Student: The target is an HTH merR-type domain-containing protein from Meiothermus: MPARTIAEERRRLLDYGMTPEEVEIWLALGKVAGTLLKLPTLHPNEQEETVRDIHNLQNRLLARVGLRALGWGQ

The starting nanobody, numbered sequentially along its chain, is: QVQLVESGGGLVQAGGSLRLSCVVSGSIPSDYAAGWYRQAPGKQRELVAAIAGGDITKYVDSVKGRFTISKDNAKKTVYLQMNSLKPEDTADYFCNLVVRYRKGEQVWGQGTQVTVSS

The two are predicted to dock like this:
């Protein structure tokens, strides 16, 4: 399955209800995670833990957006 | 073309339990947000429980500890487990699914009545 381009992902996230600032945070976290996976200078265990933490931050952002859309006041 | 059907409401004695179901038809992304709202006669609809990305849940204080929202993506179903029911929980209960967050569009079901007698 072909990966989305950055422009496609940005549009998807805006349609999802993210602000432009939230989209940039999401994309920046993804870029950091991707860069870490390409630089084998880190020990594999540390690399995996850090990427997992980045994905956890992305998931928390997604939850904030969804709760806001439901009217939770977030 | 997303549709929601609520079920599981009914008449129950105070202290009892009910499990509400919201069956989703149509195609939806796995990261949708969902909420259960209730509306008593003459009152505004209020959000009482929500579940969103990463399966994070939120509850209003009046139901915290008594109600549990969950979802089963394989069955395309959102649940509200309601325990220790009180007469003040009497209301029409509606599920809501947010599938196009950007425009604030929400998908509503028809509701299911919960009546709690003392």

Tutor: Every structure and outcome here is a computed prediction, and none has been checked by experiment.

Student: What happens with the binder replacements A33L, G35W and Y101E?

Tutor: They are predicted to destabilize the complex severely, leaving no reliable pose. In the starting design, CDR1 Ala33 rests against target Gly66 and Leu70, Gly35 grazes Leu70, and CDR3 Tyr101 covers target Tyr16, Val65, Gly66 and Ala69. Crowding and a charge on a nonpolar patch could both contribute. The start remains our reference, the best design so far.

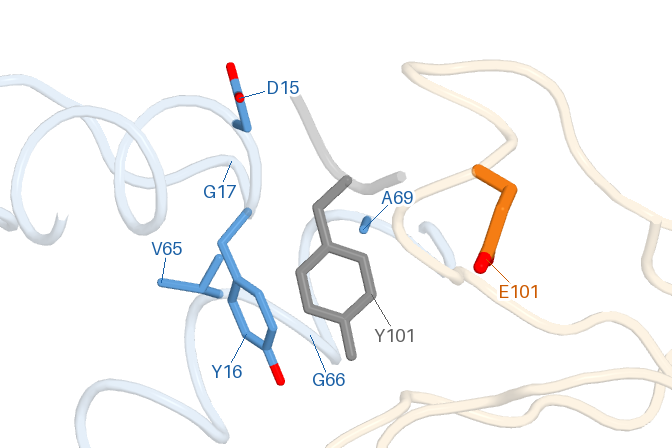
Y101E overlaid on the reference pose near target Tyr16, Val65, Gly66 and Ala69, with the old side chain gray, the new one orange and target residues blue. The close-ups each come from a single predicted structure, whose polar contacts are dashed; the discussion ignores those that don't recur across predictions.

Student: How about G35Y with N96V?

Tutor: This pair is computed to be strongly unfavorable, so the reference stands. Gly35 and CDR3 Asn96 both lie at the edge of target Leu70, and the variant has no dependable pose. There may be no room for a ring where glycine sits.

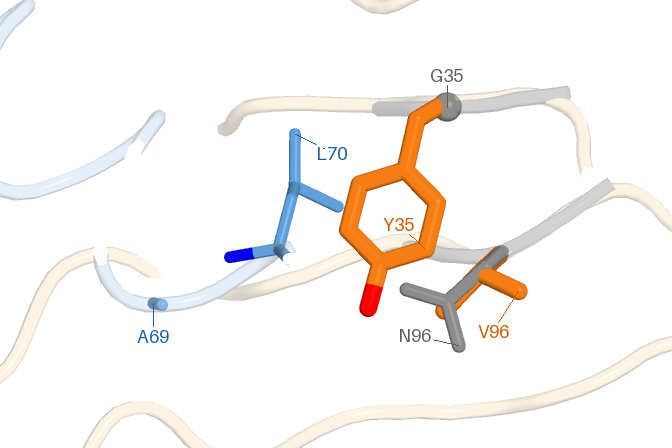
G35Y and N96V overlaid on the reference pose near target Ala69 and Leu70.

Student: And A50D with K58W, in CDR2?

Tutor: They are expected to reduce affinity sharply and are dropped. Ala50 lightly touches target Leu67 and Leu70, while Lys58 lies against target Leu67 and Trp72. No convincing pose emerges, but a carboxylate beside two leucines could be costly, as could swapping flexible lysine for a rigid ring system.

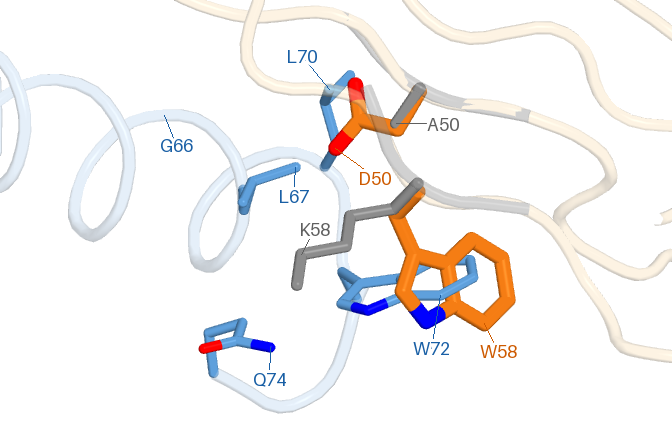
K58W and A50D overlaid on the reference pose near target Leu67, Leu70 and Trp72.

Student: What does K58W do alongside I56Y and Y59F?

Tutor: The prediction is a heavily destabilized complex, and the reference is unchanged. Binder Ile56 normally contacts target Ala63, and binder Tyr59 skims target Trp72. The variant cannot be placed with confidence. Recurring in two such trials makes K58W suspect, though it never appears alone.

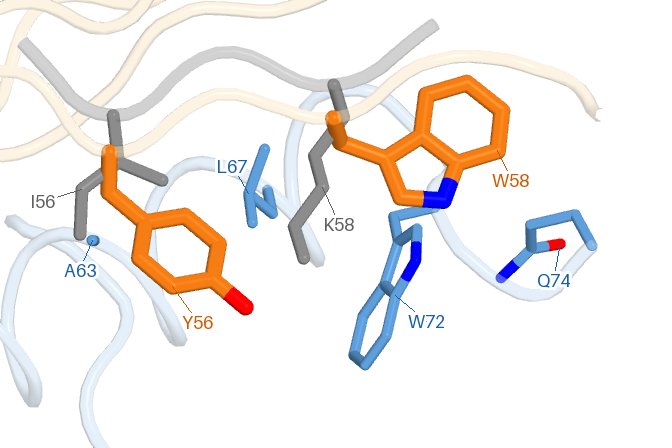
I56Y and K58W near target Ala63, Leu67 and Trp72.

Student: What about A34R, N96H and Y101S?

Tutor: That set is computed to be very unfavorable and is discarded. Ala34 and Asn96 border target Leu70, a poor neighbor for large polar groups, and serine removes the Tyr101 ring from the target's Tyr16 patch. Without a trustworthy pose, I cannot divide the blame.

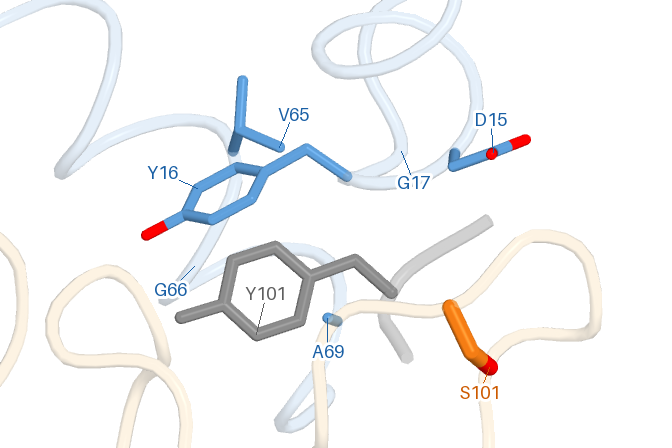
Y101S overlaid on the reference pose near target Tyr16, Val65, Gly66 and Ala69.

Student: How do D31A, Y32R and Y101R fare?

Tutor: They are expected to reduce affinity, so we keep the reference. CDR1 Asp31 has a backbone hydrogen bond to target Tyr16 and contacts Tyr16 and Leu62, whereas Ala31 holds nothing steadily. Arg101 only brushes target Leu14 and Asp15, and binder Arg102 stops packing against Asp15. Arg32 newly reaches target Tyr16, apparently too little compensation.

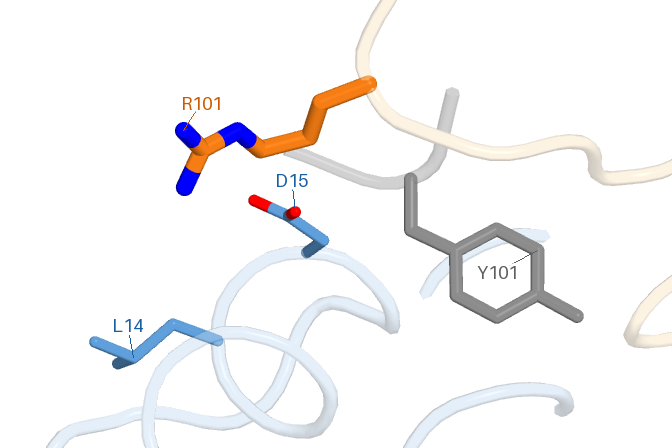
Y101R near target Leu14 and Asp15, with the old binder overlaid on the new pose.

Student: And A33S, I51V and Y101W?

Tutor: Predicted affinity is essentially unchanged, and the reference stays. Ser33 trades packing against target Leu70 for a hydrogen bond to Tyr16, and Val51 grazes Leu70 as isoleucine does. Trp101 gives up the tyrosine's patch and just skims target Asp15, while binder Val98 picks up target Tyr16. Gains and losses seem to cancel.

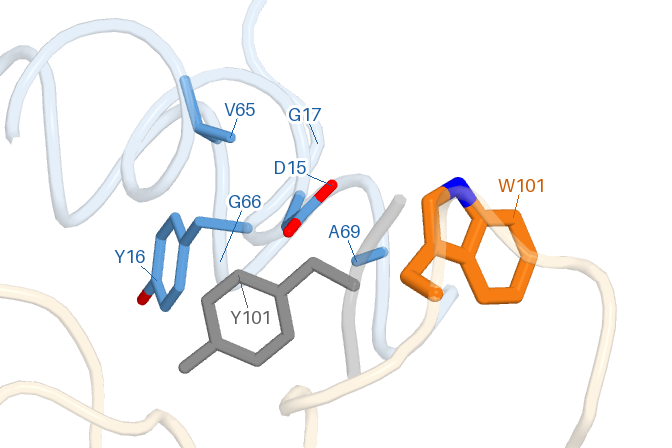
Y101W near target Asp15, Tyr16, Val65, Gly66 and Ala69.

Student: What comes of G53A with K58L?

Tutor: The pair is computed to be unfavorable and is not kept. In CDR2, Ala53 presses on target Leu62 and Ala63, which glycine only grazes, and Leu58 retains lysine's contacts with target Leu67 and Trp72. Binder Ala52 loses target Gly66, but the contacts do not clearly explain the decline.

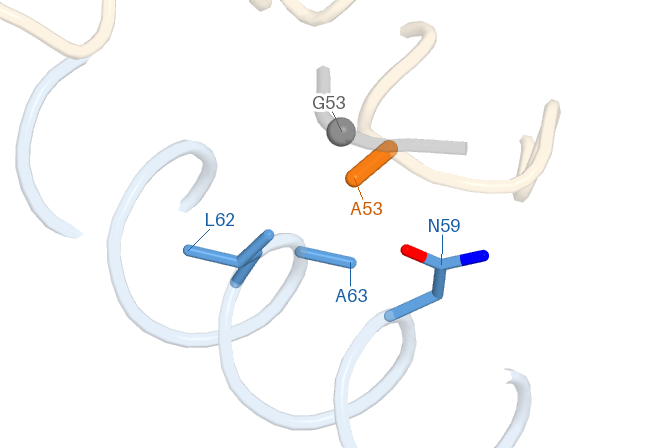
G53A near target Asn59, Leu62 and Ala63.

Student: What if the replacements are A34G, G35L and I51E?

Tutor: They are predicted to destabilize the complex greatly, so the reference holds. All three positions fringe target Leu70, and no credible pose remains. Every larger residue tried at 35 comes with this result, which suggests tight space, although the extra glycine or the charge could also disturb the nanobody's fold.

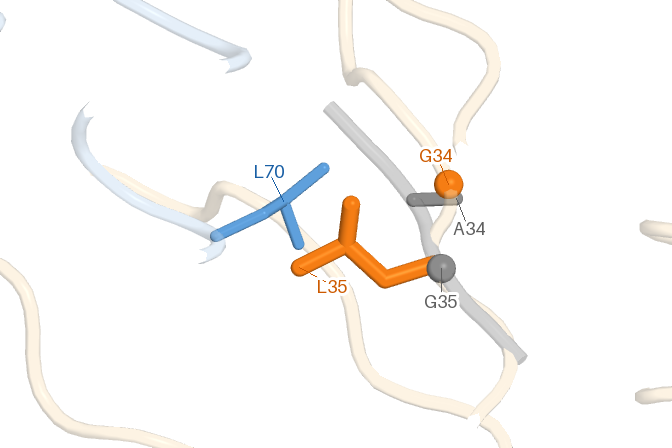
G35L and A34G overlaid on the reference pose near target Leu70.

Student: How about G53V, Y101S and Q106R?

Tutor: These are expected to enhance affinity, and all three enter the new reference. Val53 settles against target Asn59 and Leu62, plausibly filling space that glycine leaves empty. CDR3 Arg106 keeps glutamine's hydrogen bond to the backbone of target Ala69. Ser101 leaves the tyrosine's patch and merely skims target Arg12, but binder Val98 and Arg100 now reach target Tyr16, and Arg100 also meets Arg12. That seems to offset losing Asp31's hydrogen bond and the packing of Ala52 on target Gly66 and Arg102 on target Asp15. Evidently Y101S can be accommodated with the right partners.

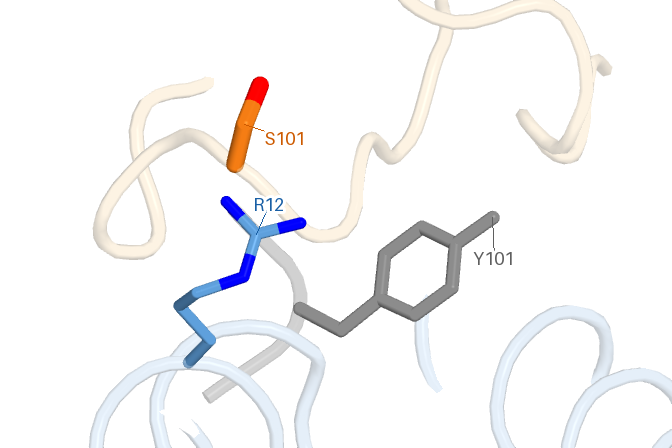
Y101S near target Arg12, with the old binder overlaid on the new pose.

Student: What do D31P, A34M and V99I do to that reference?

Tutor: They are computed to be favorable and are carried forward together. Pro31 lays its nonpolar ring against target Tyr16 and Leu62, where Asp31 has only a glancing contact left. Met34 and Ile99 remain marginal, near target Leu70 and Tyr16 respectively. Binder Ser30 gains a backbone hydrogen bond to target Arg12, and framework Tyr37 packs against target Leu70, though Val98 loses target Tyr16. Binder Arg100 moves from target Arg12 to Asp15, probably relieving repulsion between positive charges.

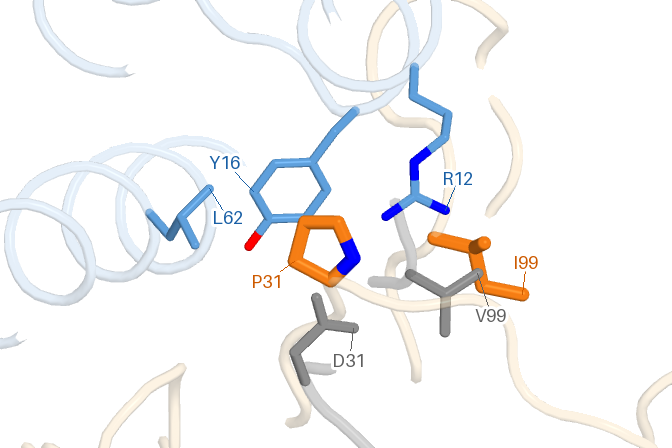
D31P and V99I near target Arg12, Tyr16 and Leu62, with the old binder overlaid on the new pose.

Student: And V53K, K58S and Y59E?

Tutor: A steep reduction in affinity is expected, so none is adopted. With no reliable pose, I can only infer causes: Lys53 brings a charge to target Leu62, Ser58 is probably too short to cover target Leu67 and Trp72, and Glu59 puts another charge near that tryptophan.

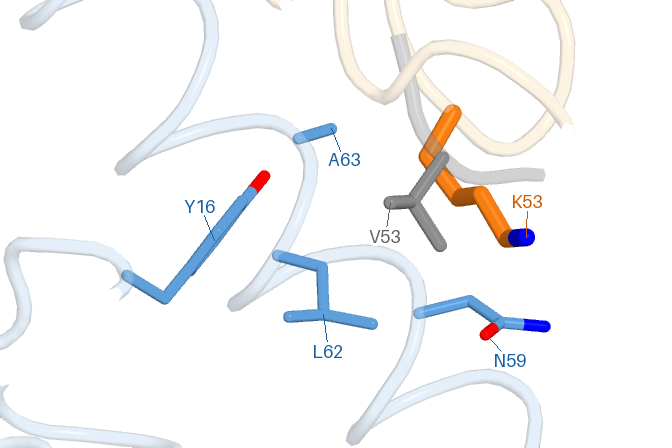
V53K near target Asn59, Leu62 and Ala63.

Student: What about P31Y, A52M and I56S?

Tutor: The trio is predicted to destabilize the complex, leaving the reference in place. Tyr31 keeps proline's partners, adds target Glu9, Arg12 and Leu13, and hydrogen-bonds to Glu9. Met52 adds target Gly66 to Ala63 and Leu67. However, Ser56 largely abandons isoleucine's hold on target Arg60 and Ala63, Val53 loses target Asn59, and Ser30 loses its hydrogen bond. Reaching more residues need not mean a better fit.

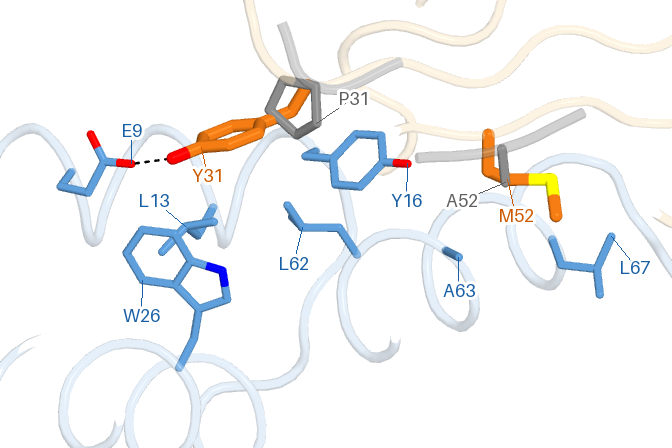
P31Y and A52M near target Glu9, Leu13, Tyr16, Leu62, Ala63 and Leu67.

Student: How does S101D with R106S turn out?

Tutor: It is computed to be unfavorable, and we keep the reference. There, Ser101 makes backbone-to-backbone hydrogen bonds with target Asp15 and Tyr16, and Arg106 bonds to the backbone of target Ala69. Neither replacement holds a steady contact. Target Asp15 may repel the aspartate, and serine at 106 is probably too short. Binder Tyr32 takes over target Tyr16 and Leu62 from Pro31, and Arg100 reaches Tyr16, but Ser30's bond is lost.

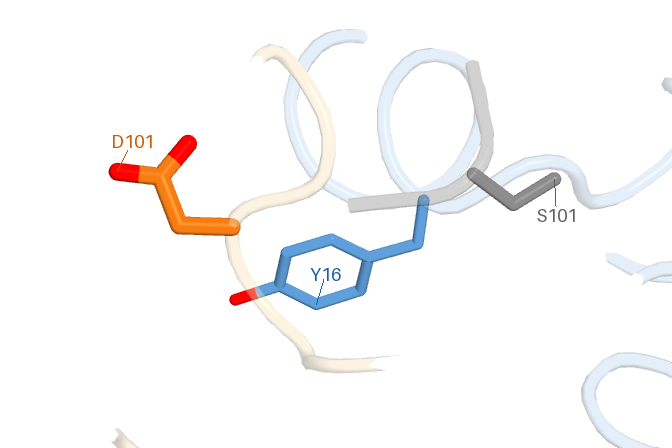
S101D near target Tyr16, with the old binder overlaid on the new pose.

Student: And A52W with R106W?

Tutor: These are expected to reduce affinity drastically and are set aside. No dependable pose is found. Tryptophan may be too broad for Ala52's place against target Ala63 and Leu67, and at 106 it may be unable to reproduce arginine's bond to target Ala69.

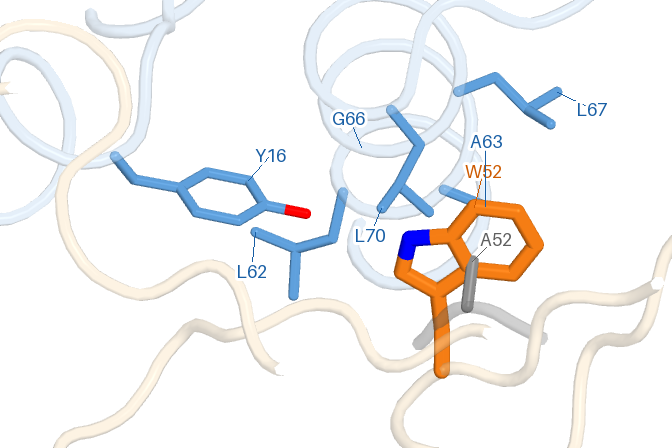
A52W near target Ala63, Gly66 and Leu67.

Student: What happens with A52L and R100L?

Tutor: They are predicted to stabilize the complex, and both join the reference. Leu52 contacts the same target Ala63 and Leu67 as alanine, perhaps more fully. Whereas Arg100 lies against target Asp15, Leu100 covers target Tyr16, Val65 and Gly66, much of the patch that Tyr101 occupies in the starting design. Arg106 also gains packing against target Leu70. The backbone hydrogen bonds of Ser30 and Ser101 disappear, so nonpolar coverage seems to matter more here.

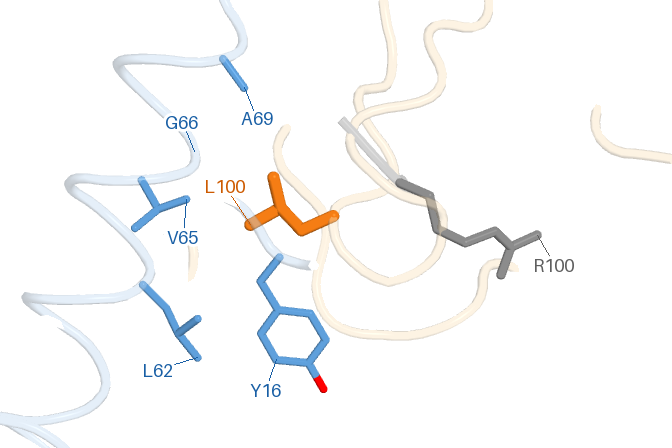
R100L near target Tyr16, Val65 and Gly66, with the old binder overlaid on the new pose.

Student: How about L52I, V53I and R106V?

Tutor: The set is computed to be strongly unfavorable, so the reference stays. Both isoleucines keep their predecessors' partners, but Val106 cannot make arginine's hydrogen bonds to the backbone of target Ala69 and Leu70 and has no steady contact. Binder Tyr37 also stops packing against target Leu70, and Leu100 loses target Val65.

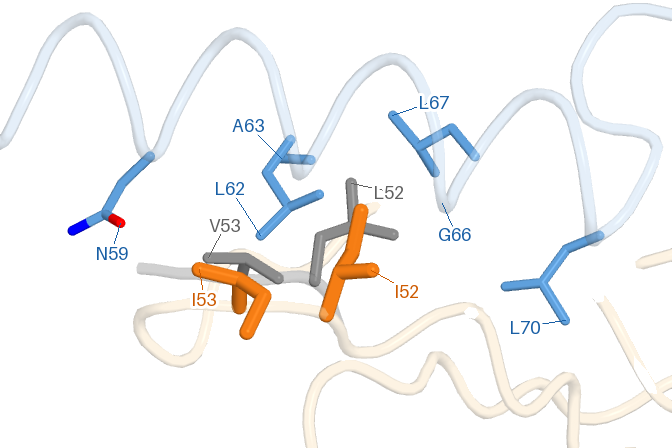
L52I and V53I near target Asn59, Leu62, Ala63 and Leu67.

Student: And L52I with I56V?

Tutor: A large drop in affinity is expected, and neither is kept. Ile52 still meets target Ala63 and Leu67, while the shorter Val56 retains Ala63 but loses target Arg60. Again Leu100 loses target Val65 and Tyr37 its packing on target Leu70, as does Arg106. The repeated losses suggest that isoleucine's branch near the backbone shifts the binder, though L52I is never tested alone.

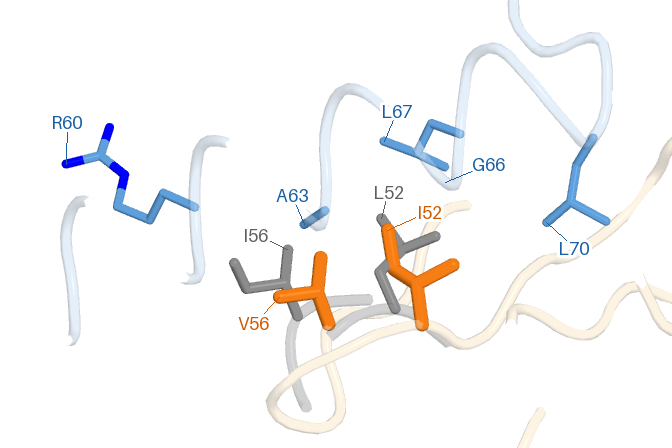
L52I and I56V near target Arg60, Ala63 and Leu67.

Student: What do P31I, A33L and V53M give?

Tutor: They are predicted to destabilize the complex severely, with no credible pose, and are dropped. Each enlarges a compact residue: Pro31 against target Tyr16 and Leu62, Ala33 against Gly66 and Leu70, and Val53 against Asn59 and Leu62. Crowding is plausible, especially as both variants carrying A33L lose their pose.

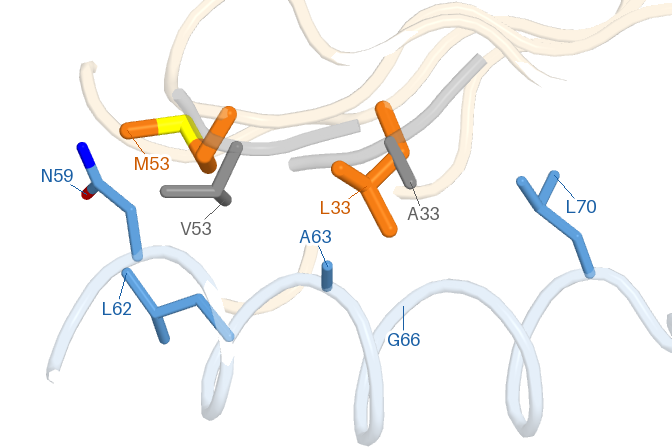
A33L and V53M near target Asn59, Leu62, Gly66 and Leu70.

Student: Which design is best overall?

Tutor: The one carrying D31P, A34M, A52L, G53V, V99I, R100L, Y101S and Q106R. It is computed to be far more favorable than the start, with moderate confidence in its interface: QVQLVESGGGLVQAGGSLRLSCVVSGSIPSPYAMGWYRQAPGKQRELVAAILVGDITKYVDSVKGRFTISKDNAKKTVYLQMNSLKPEDTADYFCNLVILSRKGERVWGQGTQVTVSS

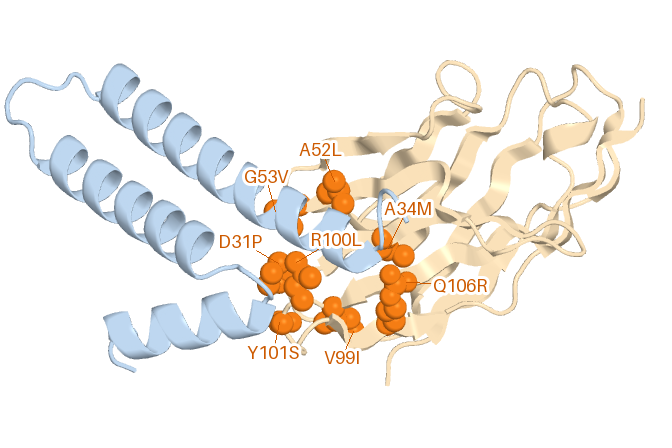
The whole final complex, with the target pale blue, the binder pale orange and the side chains that differ from the start as orange spheres.

Student: So what does this target want from a binder?

Tutor: The predictions favor close nonpolar coverage of its helical surface from Asn59 to Leu70, plus Tyr16 and the loop residue Trp72. Binder Pro31 and Leu100 cover target Tyr16 and its neighbors. Leucine at 52, valine at 53 and isoleucine at 56 fit around target Leu62, Ala63 and Leu67. Binder Ala33, Tyr37, Leu47 and Val98 surround target Leu70, while Leu47, Lys58 and Val60 meet target Trp72. Tyr37 and a long hydrogen-bond donor at 106, arginine in the best design, secure the target backbone at Ala69 and Leu70, and binder Lys103 rests against target Asp15.

The predictions also favor keeping binder positions 33 and 35 small and retaining Lys58. They disfavor isoleucine or tryptophan at 52, shorter residues at 56 or 106, and new charges beside the target's leucines. Because every trial combines replacements, these preferences are inferred from patterns, with no single replacement isolated.